# Antibody edits against a bacterial GST N-terminal domain-containing protein

A leucine near the end of a helix, flanked by serine and glycine, offered a hydrophobic foothold on the target, a bacterial GST N-terminal domain-containing protein. The site extended from this helix onto neighbouring strands and loops.

Target sequence: MSMLTLYVKTGCPYCAKVLAAVEELGLTIEEKNIADDAVAEELISLGGKRQVPYLVDSERSVAMYESDDIVDYLREHYGTNPMETEGETKPAHNGEEL

Starting antibody Fv: VH: QVQLQESGPGLVKPSETLSLTCTVSGFSSSFFVLHWVRQAPGKGLEWLGVIIPGIMTTYNTPFTSRLTISVDTSKNQFSLKLSSVTAADTAVYYCARRDPAFVDHWGQGTLVTVSS VL: EIVLTQSPDFQSVTPKEKVTITCRASQSVRSSLHWYQQKPDQSPKLLIKHASELLSGIPSRFSGSGSGTDFTLTINSLEAEDAATYYCQQELNFRWTFGQGTKLEIK

Predicted structure:
């Protein structure tokens, strides 16, 4: 069973950004799609918002919204190379609310 | 509607283990998030930990060596065990559930006194 | 560890006055900040979720604002039943932290 879970919605570009980072890092992640009402209820219970993407790392007891934060987290904790300097300005919100 | 009830001994001797049960009723979902919180007499609220069955259990840092939170999902019973208690552990103990609609459900609380 | 510091610790207030309670977080909690009311011998009661979302059944005289590190609970026209202790609470990464509490009493 994967220690990483990503809550997603089909067609969500912010979710795709995170999944691309997961592939680049060679990680295994469980995707849960909120098209299933039970999954959407689970997401709201965990994070407090009907919003994707949402990451849960069960091994480290960490969870977060916002695709750029999720990508930064995955690279920091699961990357094998030194972190590159970050300098990009990000949108104030980079998730899809539903 | 969801109801939570704490139960356990009201008096525990120093150095022994405080053991409480929270029974959850009035719901049909197998998924939930359950927190334990305590409040010493005249003091503020202090978070102890959380259990999310099948996902994780996390404790407040001061309690990591003494606290165990567990669940028996077949009985909807959550347990708290706090070892090596002292008078500083005298408090009202609450269990609280986070509902998918983001409605908190709190038990009434149970006073545990640590005394000889 | 995230520390929440409330101000003031205590306030004695005349009915109908506006009351403001602040909560400062030691690091950003974004909007994951909630407000509870607790009356003597009762369990805490959630008033406001996510900084500003008033729960059903809570009087409209209560409001919340803020994000990041600085948050405010406002009671616009205090009523006698509002005498209680108020706590802010954060919940990043499923961890809860409570502020130390603000006790409101009626003059």
């Amino acid at each position: 069973m994967s220690m990483l879970t990503l809550y997603v919605k089909t067609g969500c570009p912010y979710c795709a950004k995170v999944l691309a980072a997961v592939e680049e890092l060679g990680l295994t992640i469980e995707e849960k799609n909120i098209a299933d009402d039970a999954v959407a209820e689970e997401l709201i219970s965990l994070g407090g918002k009907r919003q994707v993407p949402y990451l849960v790392d069960s091994e480290r007891s960490v969870a977060m919204y916002e695709s750029d934060d999720i990508v930064d987290y995955l690279r920091e904790h699961y990357g094998t190379n030194p972190m590159e300097t970050e300098g990009e300005t990000k949108p104030a919100h980079n998730g899809e609310e539903l | 509607q969801v109801q939570l009830q704490e139960s356990g001994p009201g008096l525990v001797k120093p150095s022994e283990t405080l053991s409480l049960t929270c029974t959850v009723s009035g719901f049909s979902s197998s998924f939930f998030v359950l927190h334990w919180v305590r409040q010493a007499p005249g003091k503020g609220l202090e978070w102890l930990g959380v259990i999310i069955p099948g996902i994780m259990t996390t404790y407040n840092t001061p309690f990591t060596s003494r606290l165990t939170i567990s669940v028996d999902t077949s009985k909807n019973q959550f347990s708290l065990k706090l070892s090596s208690v002292t008078a500083a552990d005298t408090a009202v103990y609450y269990c609280a559930r986070r509902d998918p609609a983001f409605v908190d459900h709190w038990g009434q609380g149970t006073l545990v006194t640590v005394s000889s | 560890e995230i520390v929440l510091t409330q101000s003031p610790d205590f306030q004695s207030v005349t009915p109908k006055e506006k009351v403001t309670i602040t909560c400062r977080a030691s690091q950003s909690v974004r909007s994951s900040l909630h407000w509870y009311q607790q009356k003597p011998d009762q369990s805490p009661k959630l008033l406001i979720k996510h900084a500003s979302e008033l729960l059903s059944g809570i009087p409209s005289r209560f409001s919340g604002s803020g994000s990041g590190t600085d948050f405010t609970l406002t009671i616009n026209s205090l009523e006698a039943e509002d005498a209680a202790t108020y706590y802010c609470q954060q919940e990043l990464n499923f961890r809860w932290t409570f502020g130390q509490g603000t006790k409101l009493e009626i003059k």

HC and LC mark the antibody's heavy and light chains, each numbered sequentially. All structures and binding outcomes here were predicted rather than measured. Each mutant was made from, and compared with, the best design up to that point, called the template.

## HC Phe31 to Thr

Changing HC Phe31 to Thr reduced predicted binding. In CDR-H1, the phenyl ring had rested against Glu42, Ser45 and Leu46 of the target helix. The mutant could not be placed reliably, perhaps because threonine was too small and polar to cover that surface.

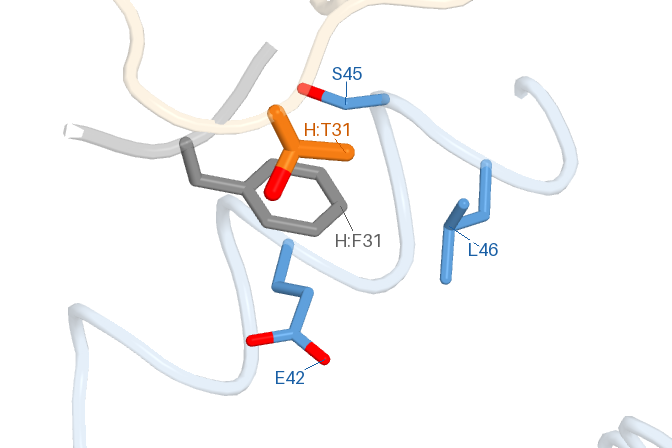
HC Phe31 (gray) to Thr (orange) is shown beside target Glu42, Ser45 and Leu46 (blue). In every panel, a dashed line is a polar contact in that particular model; the discussion ignores those that don't recur across predictions.

## LC Ser31 to Arg

Predicted binding was reduced by LC Ser31 to Arg. This CDR-L1 serine had only grazed target Lys49, and the mutant gave no dependable structure. A long, positive side chain beside a lysine may have caused repulsion or crowding.

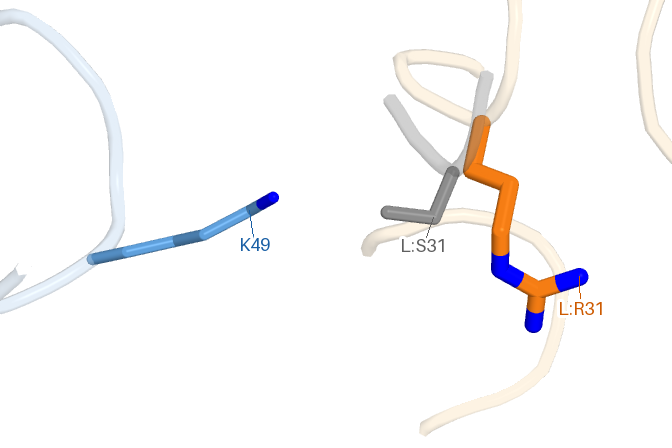
LC Ser31 to Arg is shown near target Lys49.

## HC Phe31 to Leu

The HC Phe31 to Leu mutant had reduced predicted binding. Its position on the target was uncertain, leaving the former contacts with Glu42, Ser45 and Leu46 unconfirmed. Since leucine is also nonpolar, hydrophobicity alone seemed insufficient to replace the flat ring.

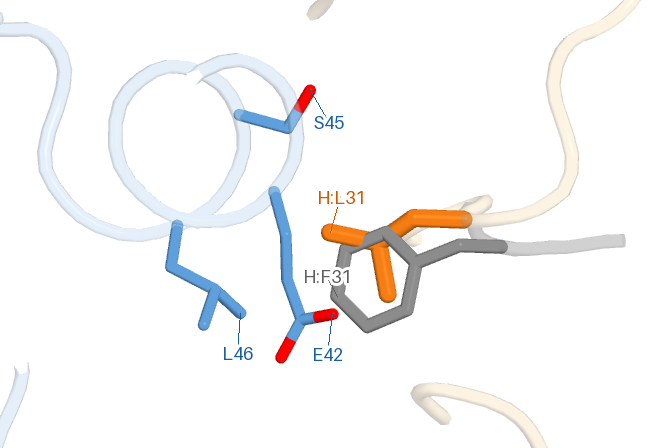
HC Phe31 to Leu appears with target Glu42, Ser45 and Leu46.

## LC Asn93 to Gln

Lengthening LC Asn93 to Gln reduced predicted binding. From CDR-L3, asparagine had touched target Val62 and hydrogen-bonded to the backbone of Ala63. No trustworthy arrangement emerged for the mutant. A strand backbone has little freedom to move, so the extra methylene may have misaligned the amide.

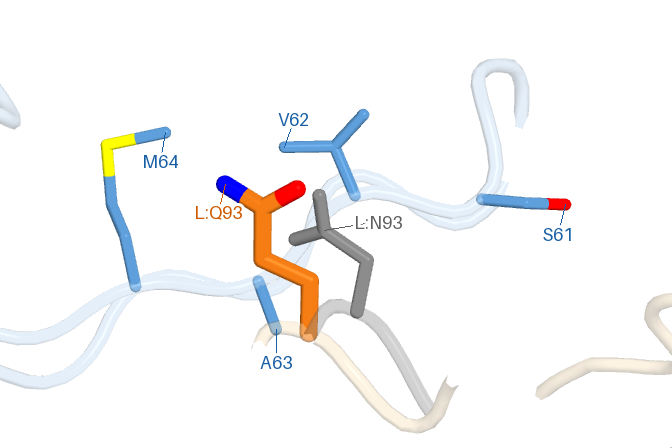
LC Asn93 to Gln is drawn alongside target Ser61, Val62, Ala63 and Met64.

## HC Phe102 to Tyr

HC Phe102 to Tyr left predicted binding essentially unchanged. Either ring at this CDR-H3 position lay against target Gly48, where the absence of a side chain allows a close approach. The hydroxyl brought no evident benefit, and the template kept phenylalanine.

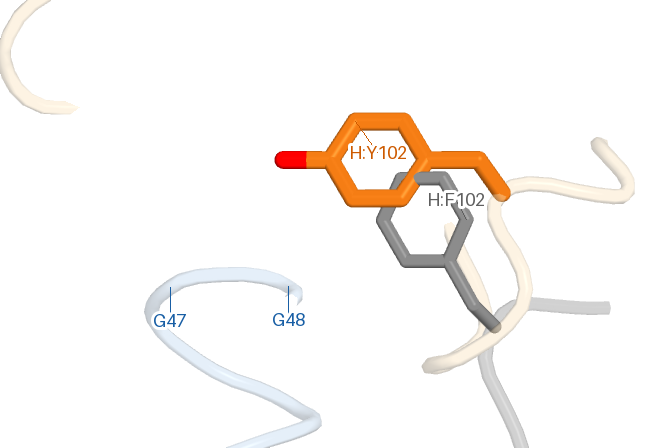
HC Phe102 to Tyr is shown with target Gly47 and Gly48.

## LC Asn93 to Leu

With LC Asn93 changed to Leu, predicted binding was reduced. The complex was too uncertain to interpret, but leucine's side chain, although similar in size, could not have kept the hydrogen bond to target Ala63. Together with the glutamine mutant, this suggested that both polarity and reach mattered.

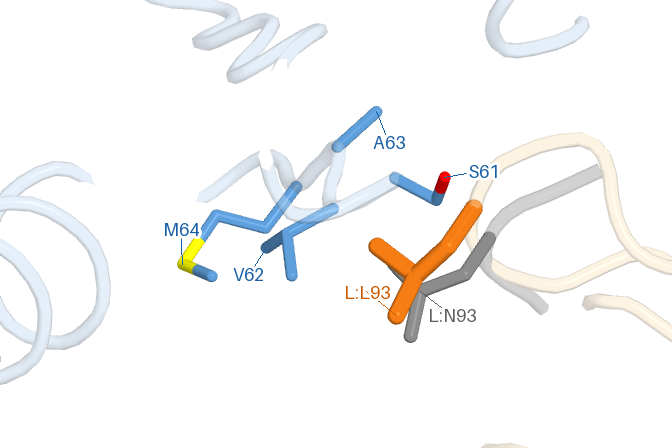
LC Asn93 to Leu appears beside target Ser61, Val62, Ala63 and Met64.

## HC Thr58 to Val

Changing HC Thr58 to Val improved predicted binding. The CDR-H2 threonine had hydrogen-bonded to target Ser61, whereas the similarly shaped valine merely brushed it. Nearby, HC Met56 gained a contact with target Ser58. The hydrogen bond may have been worth little in competition with water, and the loop may have settled better without it. Valine entered the template.

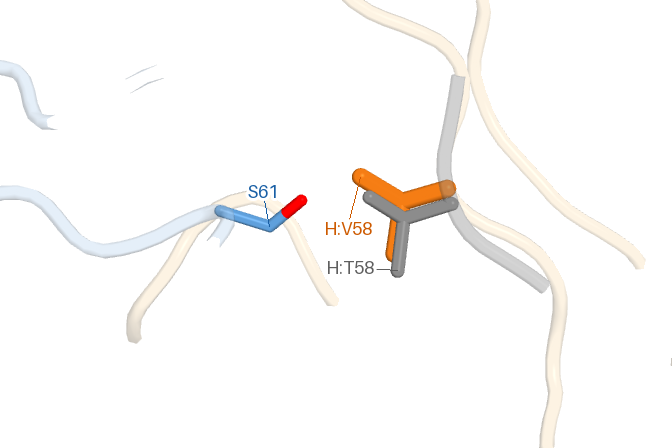
HC Thr58 to Val is shown next to target Ser61.

## HC Phe31 to Tyr

Predicted binding was greatly reduced by HC Phe31 to Tyr. Phenylalanine's fit against target Glu42, Ser45 and Leu46 gave way to an unreliable model. Because the ring was retained, the hydroxyl probably either lacked room or was buried without a partner.

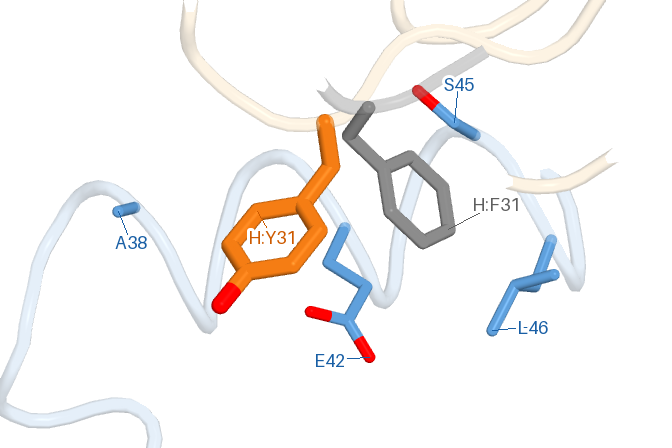
HC Phe31 to Tyr is drawn with target Ala38, Glu42, Ser45 and Leu46.

## HC Phe31 to Arg

HC Phe31 to Arg sharply reduced predicted binding. Although target Glu42 offered an opposite charge, no credible complex emerged to support a salt bridge. A flexible, charged side chain was presumably a poor substitute for a ring lying over target Ser45 and Leu46.

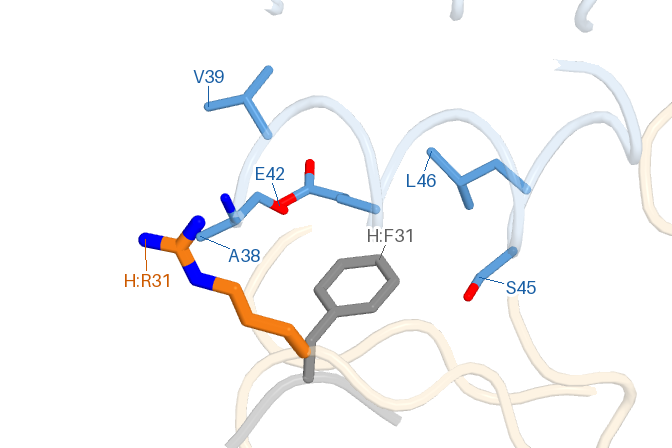
HC Phe31 to Arg appears among target Ala38, Val39, Glu42, Ser45 and Leu46.

## HC Met56 to Gln

A large reduction in predicted binding followed HC Met56 to Gln. This CDR-H2 methionine had leaned on target Ser58 and Ser61, while the mutant's placement was unresolved. Glutamine has similar reach but is costlier to strip of water, so nonpolar packing may have mattered even against serines.

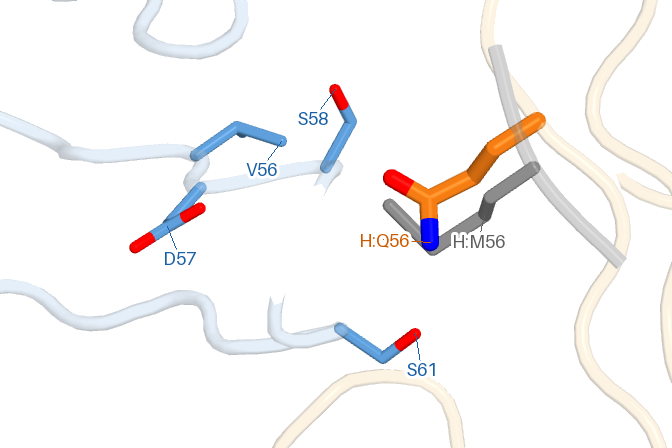
HC Met56 to Gln is shown with target Val56, Asp57, Ser58 and Ser61.

## HC Pro100 to Ser

Predicted binding improved with HC Pro100 to Ser. The new CDR-H3 residue kept proline's contact with target Glu41 and added a backbone hydrogen bond to Ser45. Removing proline frees a backbone NH and loosens a loop, which could explain the gain. Contacts were lost between HC Met56 and target Ser58, and between LC Phe94 and target Val56, so neither appeared essential. Serine joined HC Val58 in the template.

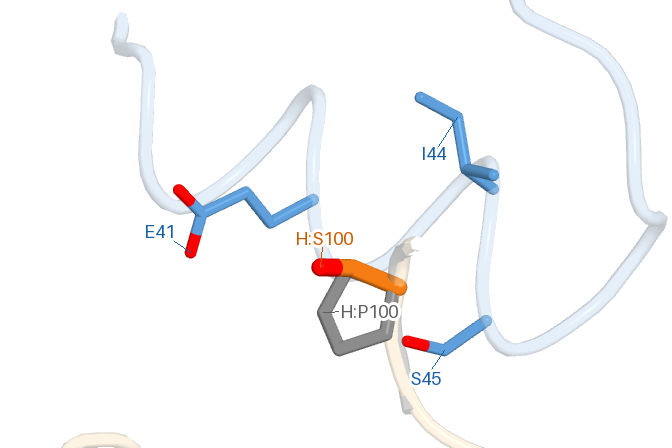
HC Pro100 to Ser is drawn beside target Glu41, Ile44 and Ser45.

## HC Val33 to Thr

The HC Val33 to Thr mutant showed greatly reduced predicted binding. In CDR-H1, valine had sat against target Ser45, but threonine made only glancing contact with Leu46. Exchanging a methyl for a hydroxyl probably spoiled a snug fit on the helix. Contacts gained by HC Met56, HC Val58 and LC Phe94, with target Ser58, Ser61 and Val56 respectively, did not compensate.

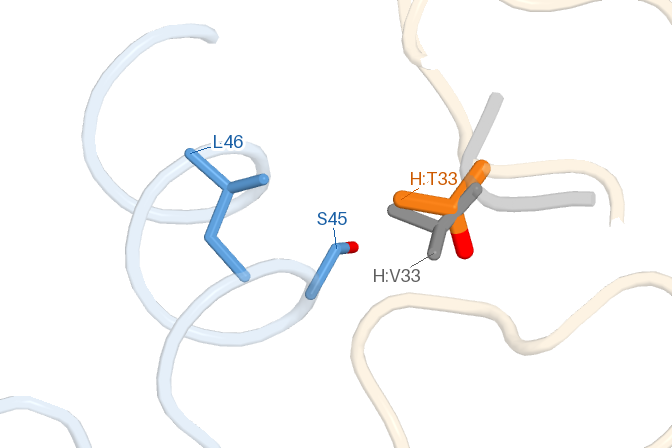
HC Val33 to Thr appears with target Ser45 and Leu46.

## HC Phe31 to Tyr, with HC Ser100 present

On the template carrying HC Ser100, HC Phe31 to Tyr again reduced predicted binding severely. No reliable fit replaced the ring's contacts with target Glu42, Ser45 and Leu46. The altered CDR-H3 had apparently made the hydroxyl no easier to accommodate.

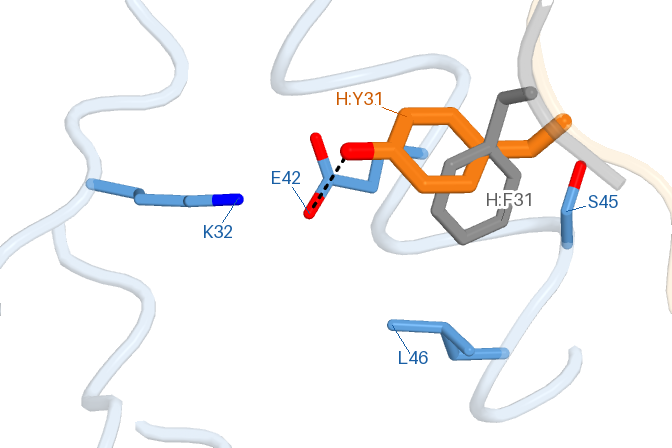
HC Phe31 to Tyr is shown with target Lys32, Glu42, Ser45 and Leu46.

## LC His50 to Phe

LC His50 to Phe improved predicted binding. Both rings met target Gly48 from CDR-L2, and the mutant gained a contact between HC Arg98 and target Ser45. The larger, less polar ring may have covered the glycine better, although its own contacts did not reveal the cause. The edit was carried forward.

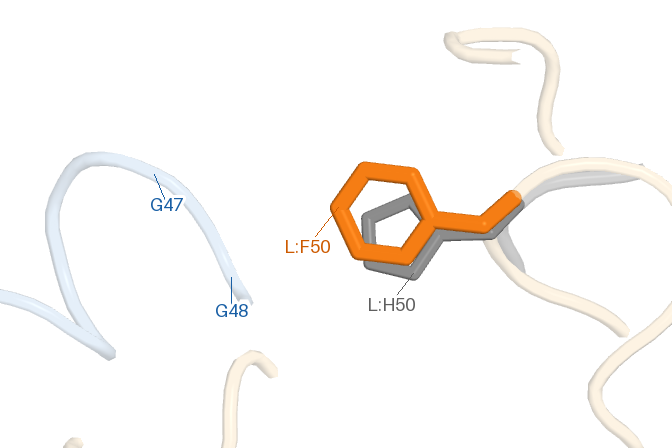
LC His50 to Phe is drawn near target Gly47 and Gly48.

## HC Phe102 to Gln

Changing HC Phe102 to Gln reduced predicted binding. In this template the ring spanned target Ile44, Ser45, Gly47 and Gly48, whereas glutamine reached only Ile44 and Gly48. HC Ile55 lost its backbone hydrogen bond to target Ser58, and HC Arg98 lost touch with Ser45. Gains elsewhere, including LC Phe50 against target Lys49, did not offset this. Given the earlier tolerance of tyrosine, a broad aromatic face seemed to be what counted, and phenylalanine stayed.

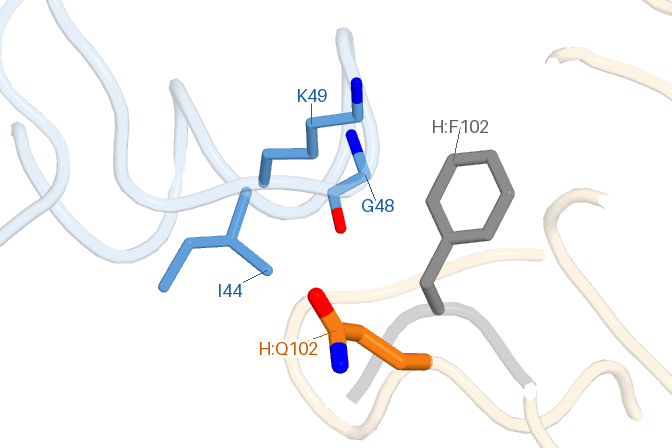
HC Phe102 to Gln is shown with target Ile44, Gly48 and Lys49, with the old binder overlaid on the new pose.

## The best design

The best design combined HC Thr58 to Val, HC Pro100 to Ser and LC His50 to Phe. Its predicted binding was greatly improved over the start, and its interface was modelled with confidence.

Final sequence: VH: QVQLQESGPGLVKPSETLSLTCTVSGFSSSFFVLHWVRQAPGKGLEWLGVIIPGIMTVYNTPFTSRLTISVDTSKNQFSLKLSSVTAADTAVYYCARRDSAFVDHWGQGTLVTVSS VL: EIVLTQSPDFQSVTPKEKVTITCRASQSVRSSLHWYQQKPDQSPKLLIKFASELLSGIPSRFSGSGSGTDFTLTINSLEAEDAATYYCQQELNFRWTFGQGTKLEIK

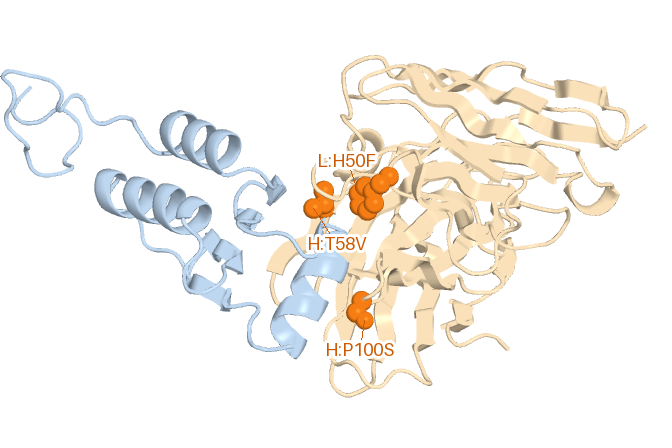
The whole complex shows the target in pale blue and the binder in pale orange, with side chains that differ from the start as orange spheres.

## What the target wanted from a binder

The predictions favored close, largely nonpolar coverage of the target from Glu42 to Gly48. Phenylalanine outperformed every alternative tried at HC position 31, and valine outperformed threonine at HC position 33. Over target Gly48, the preferred residues were Phe or Tyr at HC position 102 and Phe at LC position 50. Serine suited HC position 100 better than proline, possibly through loop flexibility, since in the final model the backbone hydrogen bond to target Ser45 came from neighbouring HC Asp99.

Toward the strands, the predictions favored HC Met56, HC Val58 and the short amide of LC Asn93. HC Ile52 and LC Phe94 also contacted target Leu46, and LC Arg30 formed a salt bridge with target Asp69, but these positions went untested.

The choices to avoid, on this computed evidence, were arginine at LC position 31, a longer or nonpolar replacement for LC Asn93, glutamine in place of HC Met56 or HC Phe102, and even a single hydroxyl introduced at HC Phe31 or HC Val33.